Researcher: The target is the bacterial UPF0102 protein KKC69_03810.

Target sequence: MNGTTDPPQVLGSRGERIATAFLRRKGYQILETGFRFGRGEIDIIARDGEYLVFVEVKTRSDLHYGGAEEAVDKEKRCQIRKVALGYLYRLHGALPFCRFDVVAVSSDSRSNRYNVRHFPNAFE

Starting nanobody: QVQLQESGGGSVQPGGSLTLSCAASGYTYDPDQAGWFRQAPGKENEGVAAIRVSDGRTTYADSVKGRFTISRDNAKDTVYLRMNSLKPEDTAIYYCASLVMGSNPNEGDLYWGQGTQVTVSS

Structure prediction before any mutation:
Amino acid sequence: MNGTTDPPQVLGSRGERIATAFLRRKGYQILETGFRFGRGEIDIIARDGEYLVFVEVKTRSDLHYGGAEEAVDKEKRCQIRKVALGYLYRLHGALPFCRFDVVAVSSDSRSNRYNVRHFPNAFE
Amino acid sequence: QVQLQESGGGSVQPGGSLTLSCAASGYTYDPDQAGWFRQAPGKENEGVAAIRVSDGRTTYADSVKGRFTISRDNAKDTVYLRMNSLKPEDTAIYYCASLVMGSNPNEGDLYWGQGTQVTVSS
């Protein structure tokens, strides 16, 4: 289990690193990256004030075929919720307010630009 | 339109020093944050250092704290990474990056350079 320190190499892809940098610039505290529980994984776990935020990072391939950028299919949502519960069982004290976000990262193949869009409360 | 050009990479013996530069051009808006990432052979991409343009606040990876210093010359749109006490583990391609936040706080663009090689070996 990885990722208690800022900018860990455990993100595994450029998109996840970009999302982490974006959230950190917004003032989020990055707590974990690539957190695994059972067969599932959450890309980024962060804190935004009183909220514990579970973040799914989507790349251009995940955004293809007409779905809304923030959409996460039913099976993936269930998996993320189970992993989030696994993380919460590690915590002591009162349960925090929780939120599930999406960060979409896309690139223009003709440039060095990566567009980032953050969707707070993308699903429950 | 935004272009980032890294320079200053090269080979050095353990314990040596290098300073990387990243010249930027083509901004419509000043960047909000600039920084350095690195990719070692067979390893995941790793954030190294970042500086917030508005107030100069810096952050560093634990592996480089006390050895590396990031700074920015706002007049030249140039970001520097001074690397001291270099170790073989610092061998990597170093990428300059900059983040431009949109007027919508949930949107932004991140720009990534082509990279410069740093090799630390005896």

Modeller: All structures and binding effects here are computed, and would need experiments to confirm them.

Researcher: Numbering sequentially along each chain, the first mutant carries L99G and Y111S in the binder's CDR3. L99 rests against target F22 and R25, and Y111 against R113. What happens?

Modeller: Predicted affinity falls sharply, and no reliable binding arrangement emerges. Both replacements remove packing surface, so either could be responsible.

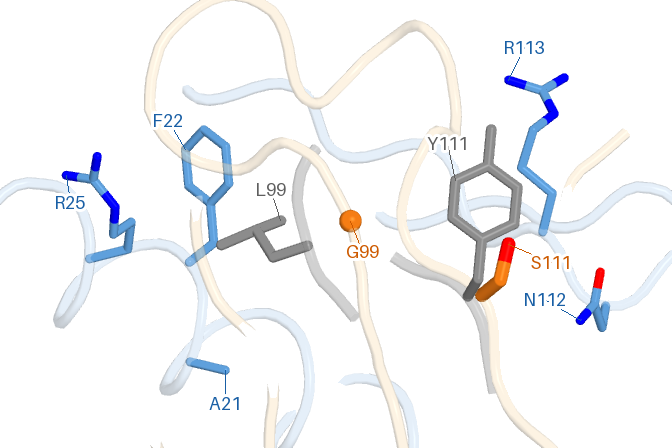
L99G and Y111S on the earlier pose near target F22, R25 and R113, with old side chains gray, new ones orange and target residues blue. Only one of the repeated predictions is pictured each time, with dashes for its possible hydrogen bonds; only those that persist from model to model count as bonds in the text.

Researcher: Binder D32, in CDR1, forms a salt bridge with target R25. What about D32E?

Modeller: There is a large fall in predicted affinity. E32 keeps the bridge and lies against R25, while binder W112 gains contact with target Y114, so the contacts don't explain the loss.

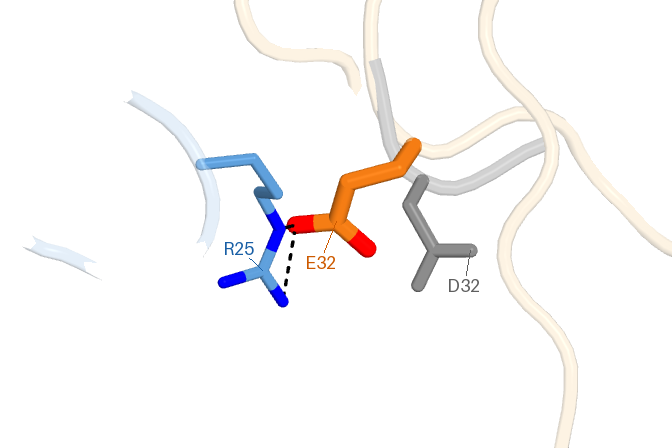
D32E beside target R25.

Researcher: In CDR3, L110 touches target I18 and shares a backbone hydrogen bond with Y114. How does L110F fare?

Modeller: Predicted affinity rises, making this the running best. F110 keeps both interactions and also reaches target A21, F22 and V116. The ring probably fills the hydrophobic space between helix and strand more fully.

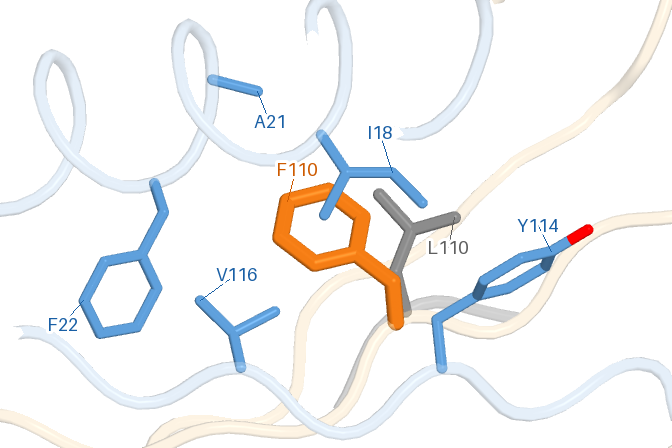
L110F among target I18, A21, F22, Y114 and V116.

Researcher: And G108N with D109G in that loop? G108 pairs with the backbone of target V116, while D109 makes a salt bridge to R113 and a hydrogen bond to N115.

Modeller: Predicted affinity falls steeply, leaving no dependable pose. Losing the aspartate's interactions could matter, as could crowding at 108, but the effects aren't separated.

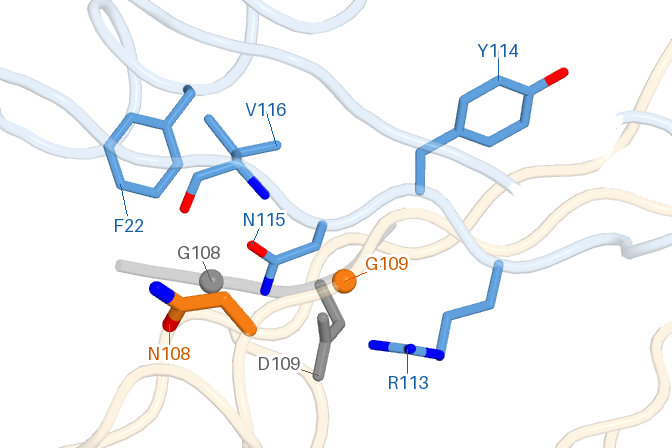
G108N and D109G on the earlier pose near target F22, R113, N115 and V116.

Researcher: What about D32S with G108A? D32 now lies against target R25 as well as bridging to it, and G108 bonds to V116.

Modeller: Predicted affinity holds about level, and neither is kept. S32 touches R25 without the bridge, and A108 keeps its backbone bond while reaching target F22. Binder E107 gains a salt bridge to R117, and F110 loses contact with A21. Gains and losses may cancel.

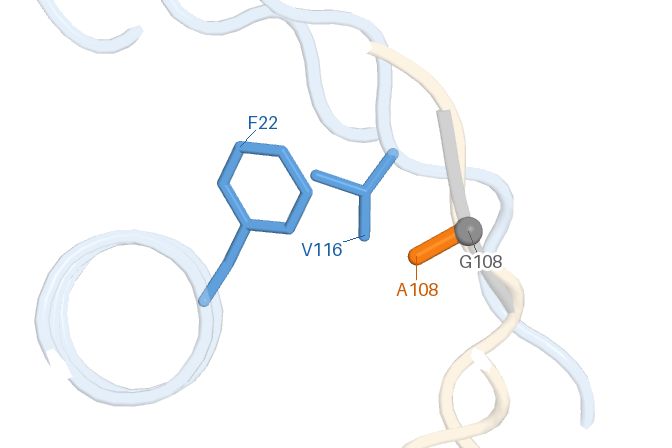
G108A beside target F22 and V116.

Researcher: Suppose G108E accompanies F110G. Both original residues bond to the target's backbone, and F110 also covers its hydrophobic patch.

Modeller: This brings a steep fall in predicted affinity. The binder can't be placed with confidence, plausibly because the ring is gone, a charge sits near nonpolar surface, or both.

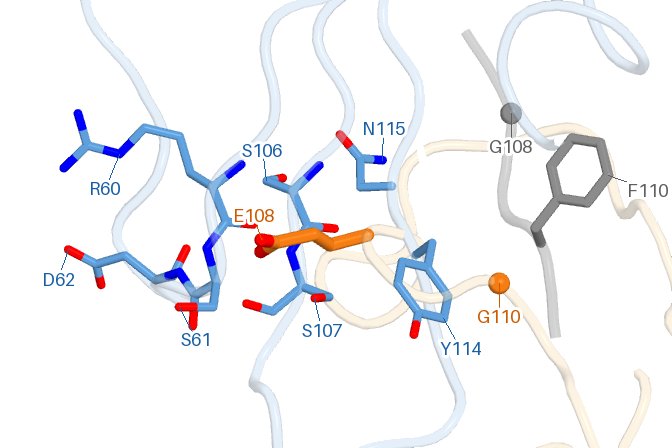
G108E and F110G on the earlier pose, with target residues including R60, D62, Y114 and N115.

Researcher: V100, in CDR3, has no consistent target contact. What does V100I do?

Modeller: Predicted affinity barely moves, so valine stays. I100 finds no steady partner either, which may explain the tolerance, although a few contacts change elsewhere.

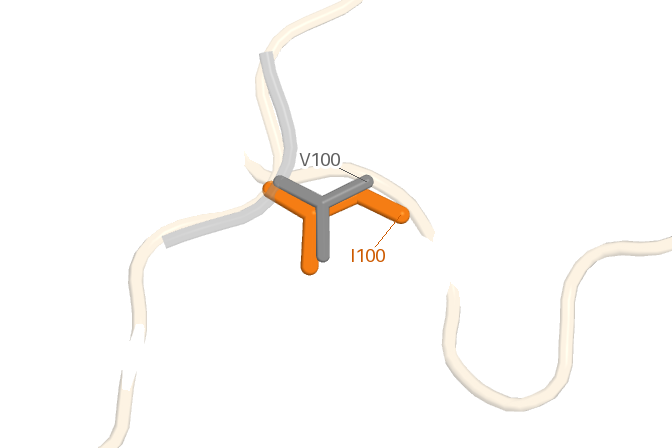
V100I, with no target residue close enough to show.

Researcher: How about D32I with F110L, changing the residues that meet target R25 and the patch around I18?

Modeller: Predicted affinity falls a long way, with no trustworthy pose. This mutant differs from the starting nanobody only by D32I, which implicates isoleucine in the loss of the pose. A branched, nonpolar side chain probably suits the spot beside R25 poorly.

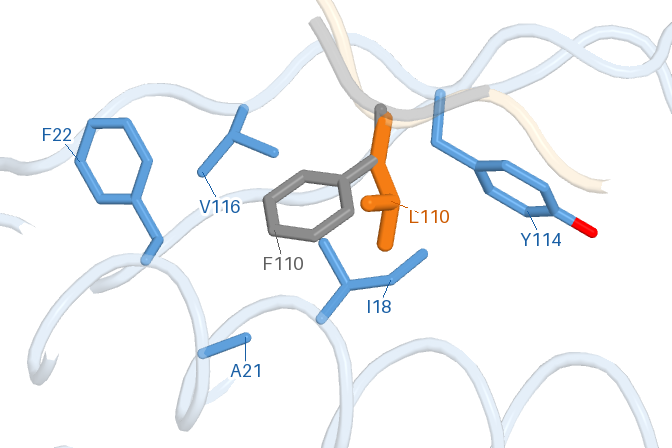
F110L on the earlier pose near target I18, A21, F22, Y114 and V116.

Researcher: E107, in CDR3, leans on target R117. What follows from E107I?

Modeller: Predicted affinity falls heavily. The binder shifts, I107 has no stable contact, and framework F37 leaves target R17. Glutamate may help orient the loop beside the positive R117.

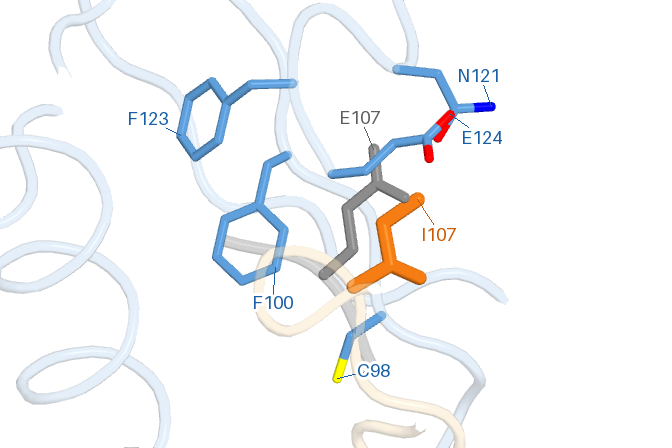
E107I, with the old binder laid onto the new pose, near target C98, F100, N121, F123 and E124.

Researcher: Next is Q33D with G108A. Q33, in CDR1, only grazes target A21 and R25, and G108 has its backbone bond to V116.

Modeller: Predicted affinity rises, and both replacements join L110F in the running best. D33 forms a salt bridge with R25, and A108 keeps its bond and meets target F22, which binder L99 no longer touches. Another acid beside the arginine and a methyl against the ring both seem favorable, but neither is tested alone.

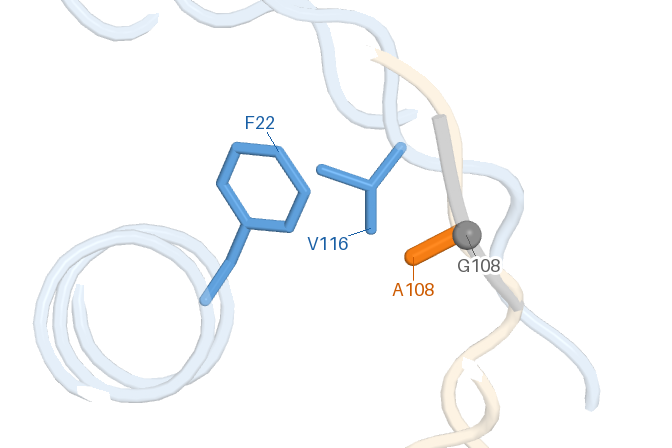
G108A next to target F22 and V116.

Researcher: N106, in CDR3, hydrogen bonds to target K26 and the H118 backbone, and sits against H118 and P120. Does N106Q matter?

Modeller: Predicted affinity is essentially unchanged, so N106 remains. Glutamine preserves those contacts and adds a hydrogen bond to H118, perhaps offset by the cost of ordering a longer side chain.

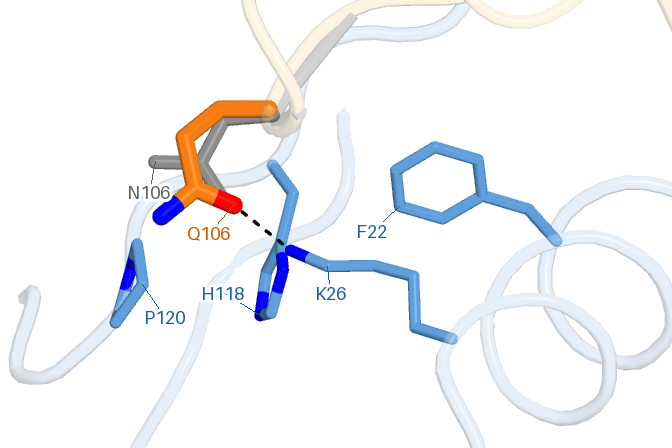
N106Q near target F22, K26, H118 and P120.

Researcher: In the running best, F110 touches target I18 and bonds to the Y114 backbone. What about F110M?

Modeller: It makes little difference to predicted affinity, and F110 stays. Methionine retains both interactions, while framework N45 gains a hydrogen bond to target S13. A flexible hydrophobic chain can apparently stand in for the ring here.

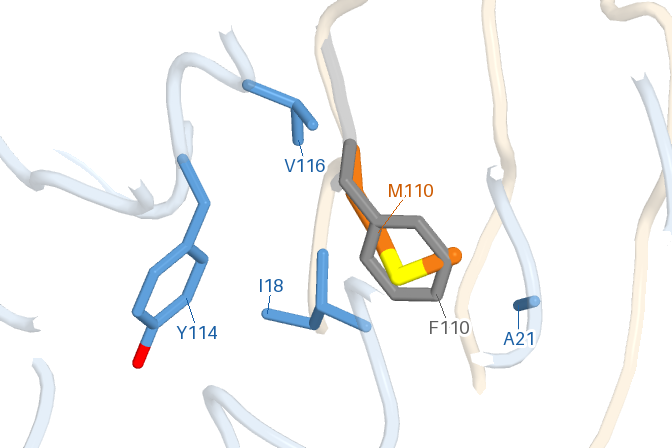
F110M among target I18, A21, Y114 and V116.

Researcher: Returning to N106 and its target partners K26, H118 and P120, how does N106H do?

Modeller: Predicted affinity stays about the same, and the replacement isn't adopted. Histidine makes the same contacts, suggesting that several hydrogen-bonding side chains fit.

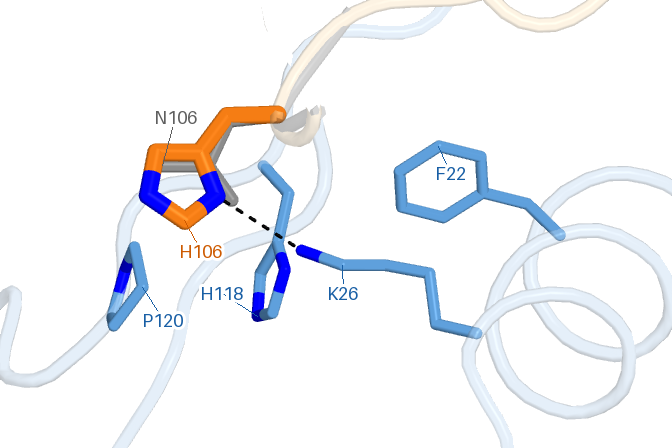
N106H near target F22, K26, H118 and P120.

Researcher: What of D109E with Y111N? Both original residues lie against target R113, with D109 also forming its salt bridge and bonding to N115.

Modeller: The fall in predicted affinity is large. The binder takes a different pose, where both new residues hydrogen bond to target N112 instead. The original pair may hold the loop in register at R113, though their separate roles are unresolved.

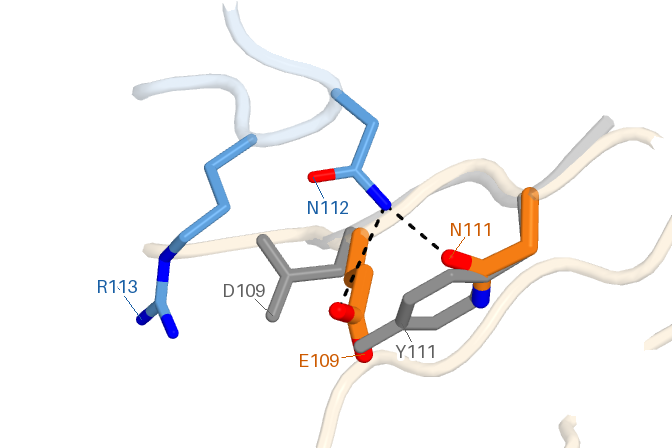
D109E and Y111N, with the old binder laid onto the new pose, near target N112 and R113.

Researcher: M101, in CDR3, contacts target F22 and R25, and Y111 contacts R113. What happens with M101S and Y111E?

Modeller: Predicted affinity falls substantially. S101 has no lasting contact, and E111 still touches R113 but forms no salt bridge. Losing either the methionine's packing or the aromatic ring could account for it.

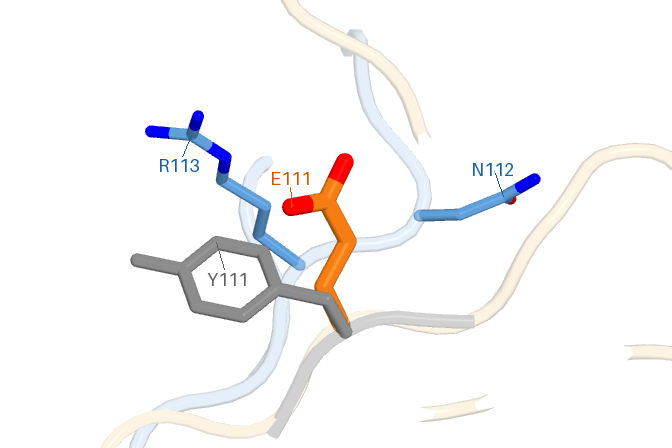
Y111E beside target N112 and R113.

Researcher: And F110P, where phenylalanine meets target I18 and the Y114 backbone?

Modeller: Predicted affinity falls sharply, and no convincing pose remains. Proline lacks a backbone NH and constrains the chain, so it probably disrupts pairing with Y114 while offering less hydrophobic surface.

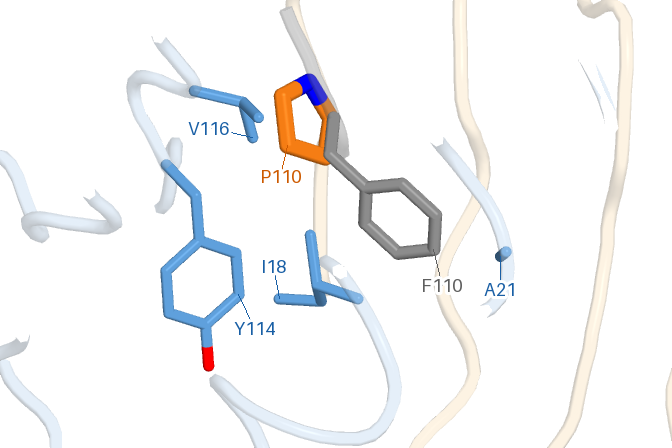
F110P on the earlier pose near target I18, A21, Y114 and V116.

Researcher: Consider A108H with F110W. A108 touches target F22, F110 touches I18, and both bond to the target's strand.

Modeller: Predicted affinity falls far below that of the running best. Those contacts survive and W110 reaches A21, but the pose shifts. Binder D32, F37 and M101 lose their packing against R25, R17 and F22, respectively. Together the larger side chains may be too bulky.

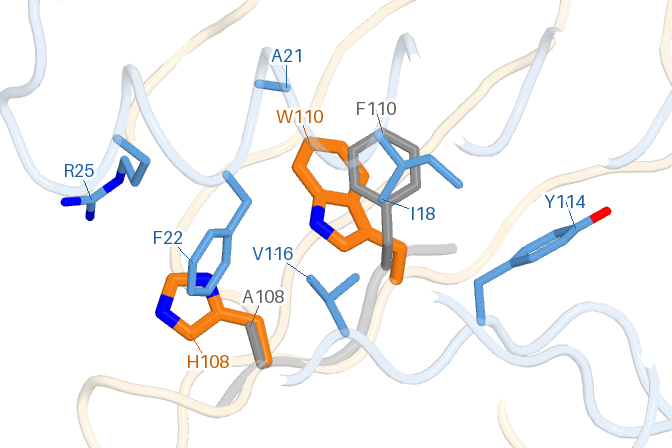
A108H and F110W among target I18, A21, F22, R25, Y114 and V116.

Researcher: Which design is best overall?

Modeller: The one carrying Q33D, G108A and L110F, with a confidently modelled interface and predicted affinity far above the start.

Its sequence: QVQLQESGGGSVQPGGSLTLSCAASGYTYDPDDAGWFRQAPGKENEGVAAIRVSDGRTTYADSVKGRFTISRDNAKDTVYLRMNSLKPEDTAIYYCASLVMGSNPNEADFYWGQGTQVTVSS

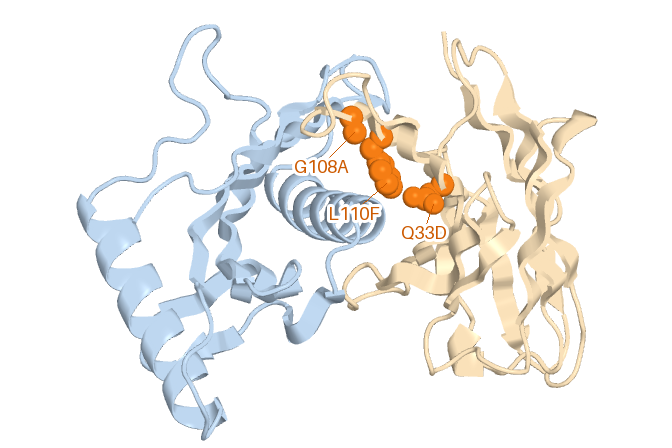
The whole final complex, with the target pale blue, the binder pale orange and side chains changed from the start as orange spheres.

Researcher: What does this target want from a binder?

Modeller: The predictions favor backbone pairing of binder positions 106, 108, 110 and 112 with target H118, V116, Y114 and N112. Along that stretch, 106 accepts asparagine, glutamine or histidine, 108 seems to suit a small residue such as alanine, and 110 prefers hydrophobic phenylalanine or methionine.

Around it, the favored design places aspartates at 32 and 33 beside target R25, with L99 and M101 packing nearby. Binder D109 and Y111 hold target R113, and framework F37, E44 and N45 meet R17.

The predictions argue against glutamate or isoleucine at 32, isoleucine at 107 and proline at 110. Paired replacements also caution, less decisively, against large residues at 108, glycine or tryptophan at 110, and giving up the side chains at 99, 101, 109 and 111.